Designing a minibinder for a DUF3168 domain-containing protein

This site on a DUF3168 domain-containing protein from an Afipia bacterium poses a mixed chemical problem: a strand with exposed backbone groups lies beside a helix, and hydrophobic side chains share the surface with glutamines and arginines. Every structure and binding outcome here is computed, and none is measured.

Target sequence: MRQAVRMALVEDGGVSVVLGGPYIYSDVPVNGIYPYVSLGEIEPAGDRDDEWQLTVHAWSQGRQGDAQAIAGALLGALDDAPLRIEQNRCFELRFSLADIRREKRRVYRTTVVFRLRSGEAILGGNNADE

Starting binder, 76 residues: MSEPFKITSENMKKLAEVVKDEDVNVKFKKDPDNFFIKVTPVDGGPSFVLIIDLEEGDLTLEEVIEQIKSFLEKIR

In silico complex, binder last:
Amino acid sequence: MRQAVRMALVEDGGVSVVLGGPYIYSDVPVNGIYPYVSLGEIEPAGDRDDEWQLTVHAWSQGRQGDAQAIAGALLGALDDAPLRIEQNRCFELRFSLADIRREKRRVYRTTVVFRLRSGEAILGGNNADE
Amino acid sequence: MSEPFKITSENMKKLAEVVKDEDVNVKFKKDPDNFFIKVTPVDGGPSFVLIIDLEEGDLTLEEVIEQIKSFLEKIR
Repeated sequence: MRQAVRMALVEDGGVSVVLGGPYIYSDVPVNGIYPYVSLGEIEPAGDRDDEWQLTVHAWSQGRQGDAQAIAGALLGALDDAPLRIEQNRCFELRFSLADIRREKRRVYRTTVVFRLRSGEAILGGNNADE
Repeated sequence: MSEPFKITSENMKKLAEVVKDEDVNVKFKKDPDNFFIKVTPVDGGPSFVLIIDLEEGDLTLEEVIEQIKSFLEKIR
């Protein structure tokens, strides 16, 4: 699931514009330069076995509006696209929360949370080559 | 357009322009029936809290922006 999310963000034009490149990490490198996105844990949401919660963080320097623009790009990339995992499985993301917080002068931490519910992709009609 | 407020990438970017130069923390939260906006001055003071009833469609984006701008003017 996290790798599918990472690839969706890497491939999204809006995210690429606000970050200035494919700076989306599961493990943030020692020499990571702002801005970047880090993927948090995917955790079960409630007691359902088909629903999860994804937390995504971003770090940036600049103004409050710069940080909020990253949140908007994450929303557009993940809320608009069906994401396929490994097989014929897809999941639907629903925006839940964004927190754009100044951690110190000109440094912002953006947190965006999505609810995820996985399902199987629907295969079209009968296979006619038999 | 005078559509009821919805949280979208476009509307998030428009709200970003409103607060872009302000020294505030911003929080958005969505549950099935409501959308919450909280704007808090970083250095302290009272927060702005807006609760939008998504089912009733009470507010447009423009009205949300006006309320945030009004709050920002009061804390200057």

The binder initially pairs its first strand with the target strand and rests its first helix against the target helix. Each candidate is made from, and compared with, the best design so far, called the parent sequence. Residues belong to the binder unless marked as the target's.

1. How do Ile7Leu, Ala16Ser and Asp21Met affect binding? Result: The predicted impact is strongly negative, and the parent stays. In the parent, Ile7 rests on target Phe95, helix residue Ala16 meets target Gln68, and Asp21 forms a salt bridge with target Arg63. The candidate cannot be placed reliably on the target. Removing the charge or making the helix face more polar could contribute, but neither is isolated.

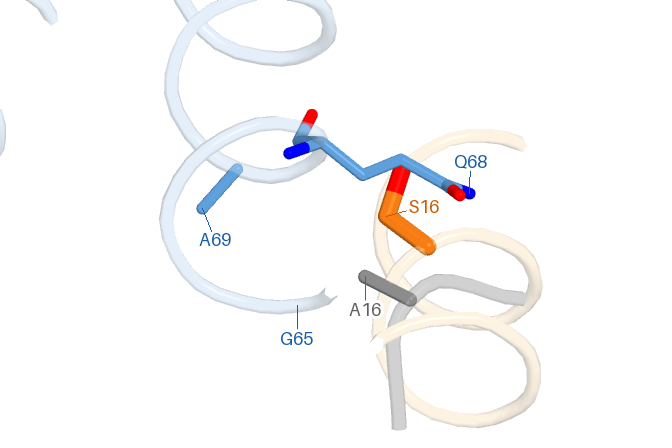
Ala16Ser is shown with the candidate laid onto the parent's pose, the old side chain gray, the new one orange, and target Gly65, Gln68 and Ala69 blue. Throughout, dashed lines are the polar contacts of just the one model drawn; the discussion ignores those that don't recur across predictions.

2. Do Lys27Leu and Asp58Ser weaken the interaction? Result: No, the modelled interaction is essentially unaffected, and the parent stays. On the first strand, Leu27 keeps lysine's contact with target Leu97 and also reaches target Asp99, while Phe35 settles against target Phe95. Loop position 58 makes no lasting contact either way. The added packing brings no evident net gain.

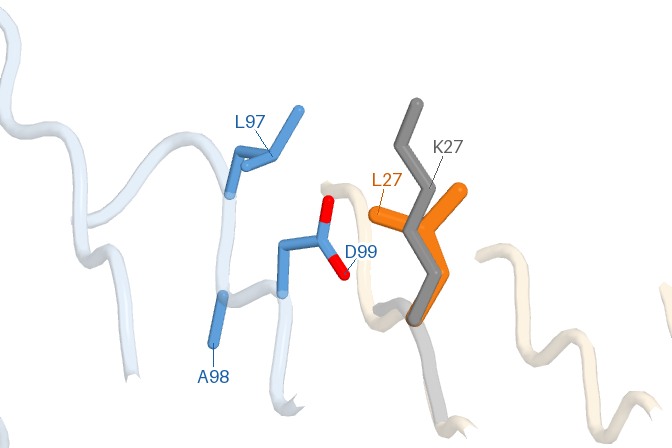
Lys27Leu is shown with target Leu97, Ala98 and Asp99.

3. Are Lys20Gly, Lys27Leu and Phe35Tyr tolerated without loss of affinity? Result: Yes, and predicted affinity even improves, so all three enter the parent sequence. Gly20 keeps the loop's backbone hydrogen bonds to target Gln64 and Gly65 while removing a positive charge near target Arg63. Asp21 moves its salt bridge from target Arg63 to target Arg106, and Lys13 and Ala16 gain contacts with the target helix. Leu27 again reaches target Asp99, while Tyr35 has no stable contact. Relief of charge repulsion is a plausible cause, though it is not isolated.

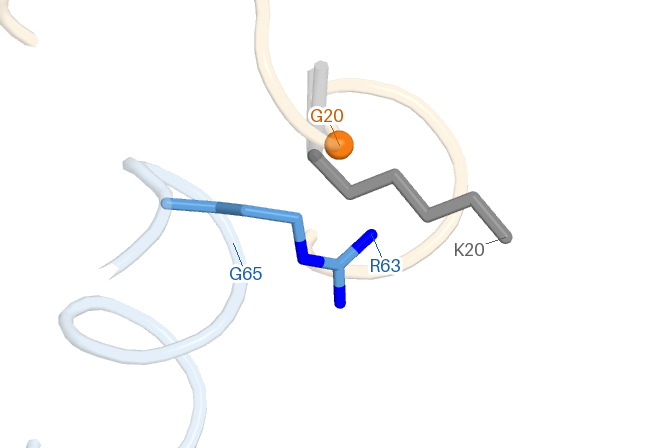
Lys20Gly is shown with target Arg63 and Gly65.

4. After Lys13Pro, Glu22Ala and Val24Glu, does the binder attach better? Result: No, it is predicted to attach far less well, and the parent is kept. Beforehand, Lys13 lies against target Ala73, Glu22 grazes target Gln64 and Tyr108, and the Val24 backbone hydrogen-bonds to target Gln64. Afterwards, no dependable pose emerges. Proline lacks a backbone amide hydrogen and may disrupt the first helix, although the other changes could also matter.

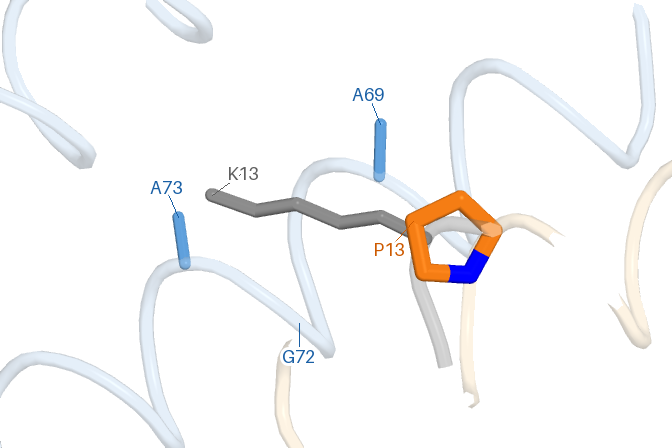
Lys13Pro is shown with target Ala69, Gly72 and Ala73.

5. Does the candidate with Ile7Arg and Val26Met bind more tightly than the parent? Result: No, it is modelled to bind far less tightly and is dropped. Arg7 loses isoleucine's contact with target Phe95, suggesting that a charged side chain suits this loop position poorly. Met26 retains valine's contact with target Gln64 and backbone bond to target Ile100. Elsewhere, some helix packing and the Asp21 bridge to target Arg106 disappear.

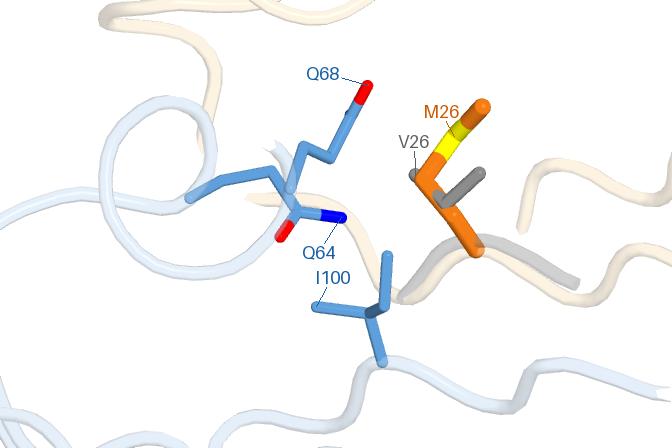
Val26Met is shown with target Gln64, Gln68 and Ile100.

6. What is the expected effect of Met1Gly and Lys29Glu? Result: They are expected to enhance binding, and both join the parent sequence. Position 1 has no lasting target contact before or after, and strand position 29 touches target Leu97 with either side chain. The contacts do not explain the gain. A more negative binder might suit this arginine-bearing site, but neither change can take sole credit.

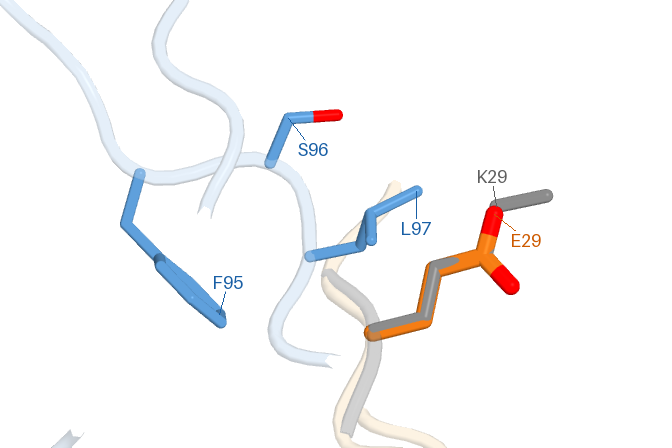
Lys29Glu is shown with target Phe95, Ser96 and Leu97.

7. How would you describe the impact of Val42Ile and Glu63Asp? Result: Most likely negligible, according to the prediction, so the parent stays. Loop residue Ile42 leans on target Arg102 as valine does, apparently with room for the extra carbon. Position 63, in the second helix, remains off the interface. Glu29 loses its contact with target Leu97.

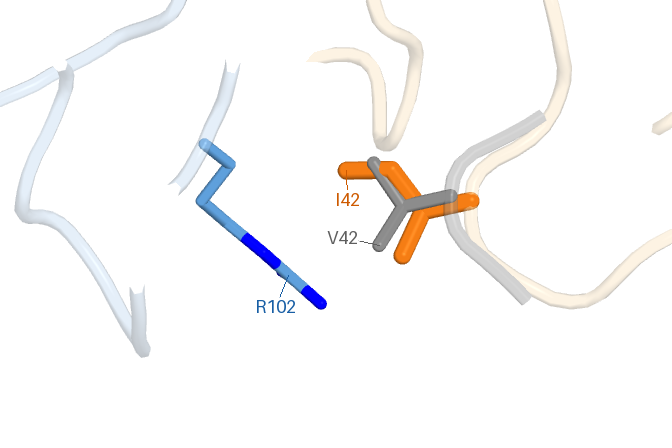
Val42Ile is shown with target Arg102.

8. Do Met12Ile and Asp33Gly weaken the interaction? Result: No, computed binding is about the same, and neither is adopted. Helix residue Ile12 keeps the backbone hydrogen bond to target Gln68 and the contact with target Gly72, while trading packing on target Ala71 for target Gln68. Another sizeable hydrophobic residue thus seems acceptable here. Loop position 33 holds no steady contact in either form.

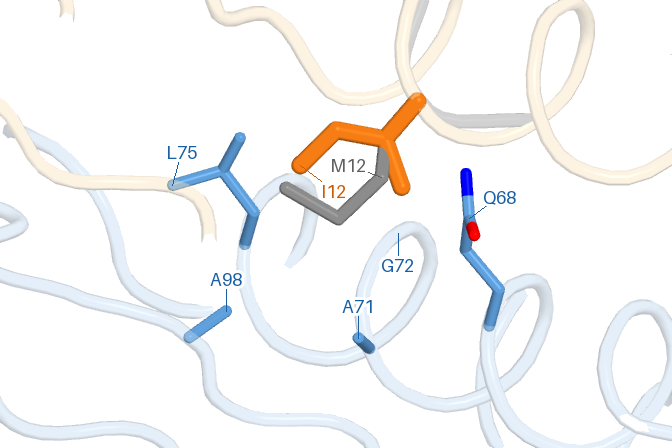
Met12Ile is shown with target Gln68, Ala71, Gly72, Leu75 and Ala98.

9. Are Asp21Lys, Glu22Gln and Val26Ile tolerated without loss of affinity? Result: No, predicted affinity falls, and the parent stays. Lys21 gives up the salt bridge to target Arg106 and only brushes target Arg63. Gln22 remains peripheral and Ile26 keeps valine's contacts, while Lys13 and Ala16 lose packing. Reversing a charge beside target arginines is a likely cost, though Ile26 may share the responsibility.

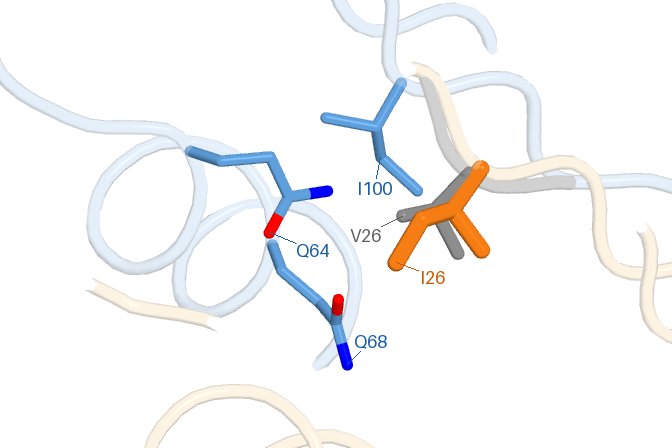
Val26Ile is shown with target Gln64, Gln68 and Ile100.

10. After Phe28His, Glu29Lys and Lys30Glu, does the binder attach better? Result: No, it is predicted to attach about as before, and the parent is kept. His28 exchanges packing against target Gln68, Ala98 and Ile100 for a hydrogen bond to that glutamine. Lys29 loosens from target Leu97, Glu30 still meets target Phe95, and some helix contacts go. The backbone bonds to target Ala98 and Ser96 survive and the charge swaps cancel, which may explain the tolerance.

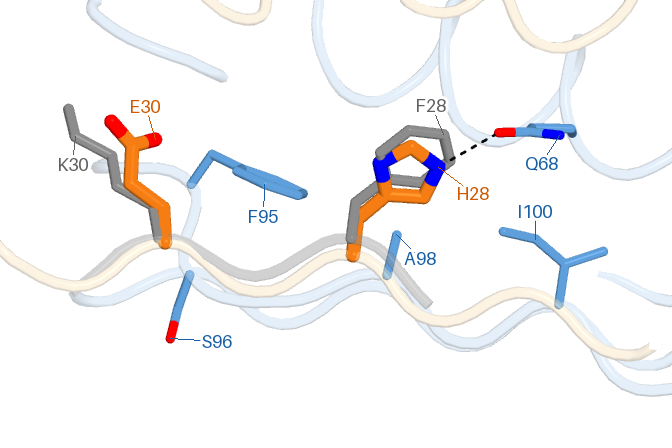
Phe28His and Lys30Glu are shown with target Gln68, Phe95, Ser96, Ala98 and Ile100.

11. Does the candidate with Leu15Phe, Ala16Leu and Lys30Arg bind more tightly than the parent? Result: No, its modelled binding is far weaker, and it is dropped. Position 15 still only grazes target Gln68. Leu16 loses alanine's contact with target Ala69, and Ser9 and Met12 lose their hydrogen bonds to the target, suggesting that added bulk shifts the helix. Arg30 keeps lysine's contacts but brings its positive charge near target Arg94, another possible cost.

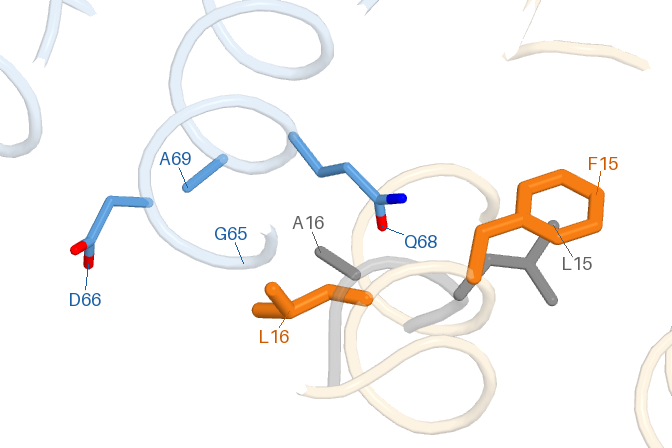
Ala16Leu and Leu15Phe are shown with target Gly65, Asp66, Gln68 and Ala69.

12. What is the expected effect of Met12Ala, Gly20Lys and Glu29Lys? Result: They are expected to diminish binding greatly, so the parent stays. There, Met12 covers target Ala71 and Gly72, Gly20 bonds to the target backbone, and Glu29 touches target Leu97. The candidate has no reliable pose. Alanine may leave a packing gap, and Lys20 may restore repulsion with target Arg63, but the effects cannot be separated.

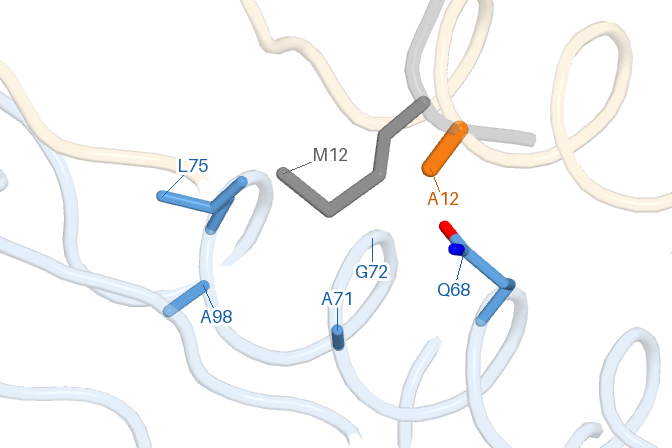
Met12Ala is shown with target Gln68, Ala71, Gly72, Leu75 and Ala98.

13. How do Ile7Met, Gly20Val and Glu29Asp affect binding? Result: The predicted impact is negative, and none is carried forward. Met7 still meets target Phe95. Val20 keeps the loop's backbone bonds and adds contacts with target Arg63 and Gly65, but Ala16 and Val26 lose some packing. The shorter Asp29 scarcely reaches target Leu97. Crowding at position 20 is one possible explanation.

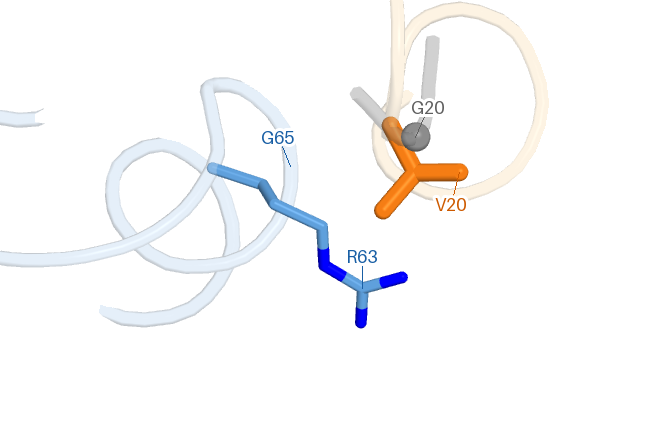
Gly20Val is shown with target Arg63 and Gly65.

14. Do Ser9Gly and Asn25Leu weaken the interaction? Result: Yes, the computed interaction is much weaker, and the parent stays. Helix residue Ser9 hydrogen-bonds to the backbone of target Gly72, and strand residue Asn25 to that of target Arg102. Both bonds vanish, although Leu25 still lies against target Arg101. Neither replacement has a polar side chain, suggesting that one or both bonds are important anchors.

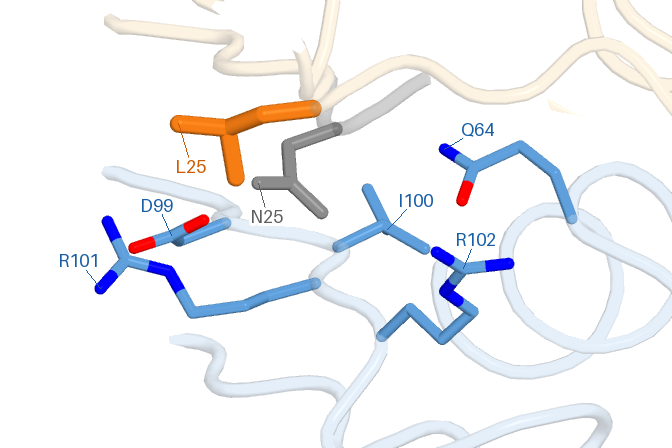
Asn25Leu is shown with target Gln64, Asp99, Ile100, Arg101 and Arg102.

15. Are Val24Met and Leu27Gly tolerated without loss of affinity? Result: No, predicted affinity drops sharply, and the parent is kept. Met24 loses the backbone hydrogen bond to target Gln64, and Gly27 has no side chain to lay across target Leu97 and Asp99. Lys13 and Ala16 also lose packing. Glycine's flexibility may additionally unsettle the pairing strand.

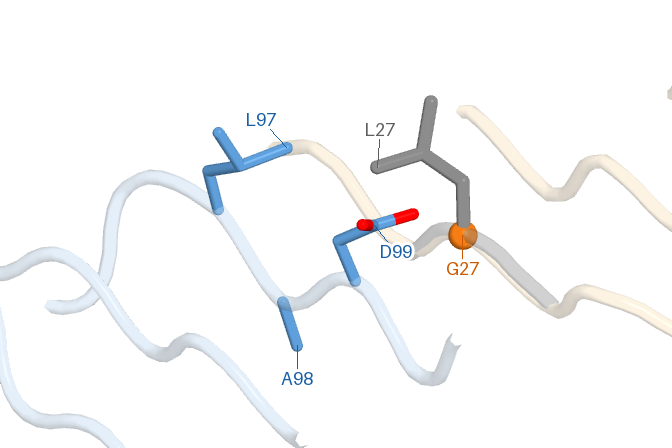
Leu27Gly is shown with target Leu97, Ala98 and Asp99.

16. After Val42Ile and Phe48Leu, does the binder attach better? Result: No, modelled attachment is about as before, and the parent stays. Ile42 again preserves the contact with target Arg102, and position 48, on the third strand, stays off the interface. Lys13 slips from target Gly72 without evident cost.

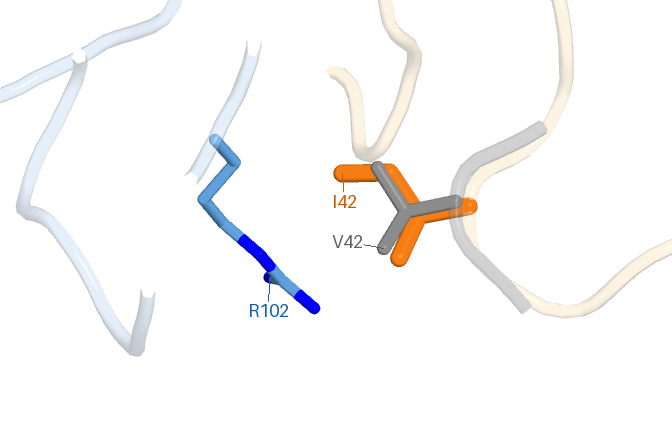
Val42Ile is shown beside target Arg102.

17. Does the candidate with Val26Ile and Leu27Gln bind more tightly than the parent? Result: No, it is predicted to bind less tightly and is dropped. Ile26 keeps its backbone bond but shifts its packing from target Gln64 to target Ile100. Gln27 holds target Leu97 but loses target Asp99, and Lys13 loses its packing on the target helix. Extra bulk at 26 or poorer packing at 27 could be responsible.

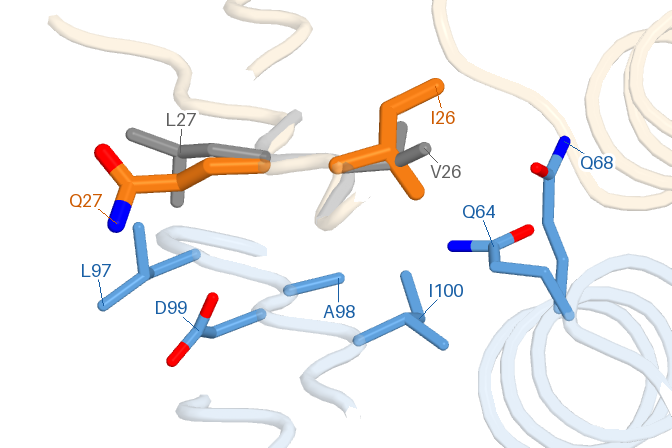
Val26Ile and Leu27Gln are shown with target Gln64, Gln68, Leu97, Ala98, Asp99 and Ile100.

The best design overall is candidate 6, which carries Met1Gly, Lys20Gly, Lys27Leu, Lys29Glu and Phe35Tyr. It is predicted to bind far better than the starting binder, and its interface is modelled with confidence.

Final sequence: GSEPFKITSENMKKLAEVVGDEDVNVLFEKDPDNYFIKVTPVDGGPSFVLIIDLEEGDLTLEEVIEQIKSFLEKIR

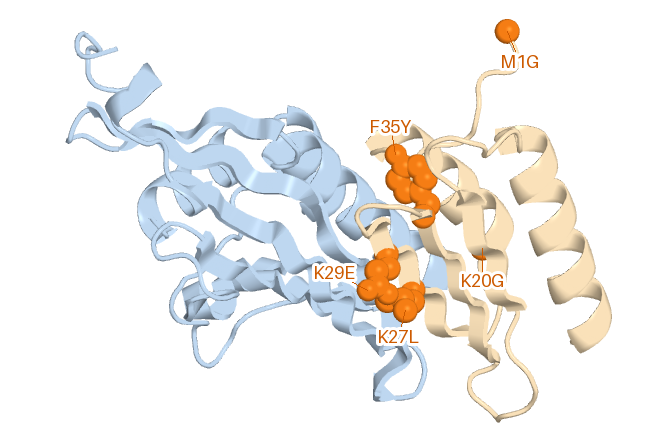
The final complex is shown with the target pale blue, the binder pale orange, and side chains that differ from the start as orange spheres.

The predictions favor a binder strand whose backbone at positions 26, 28 and 30 pairs with target Ile100, Ala98 and Ser96, with compact valine at 26 and leucine at 27. Against the target helix, they favor a sizeable hydrophobic residue at 12 and a small alanine at 16. Ile7 covers target Phe95, while polar Ser9 and Asn25 bond to the target backbone. In the loop, Gly20 and the acidic Asp21 and Asp23 appear to suit the nearby target arginines. Position 42 accepts valine or isoleucine, and side chains at 28 to 30 allow some joint variation.

Because the changes come in groups, these preferences remain inferences. The predictions argue against positive charge at 7, 20 or 21, added bulk at 16, 20 or 26, proline in the first helix, glycine in the pairing strand, and removing the hydrogen-bonding side chains at 9 and 25.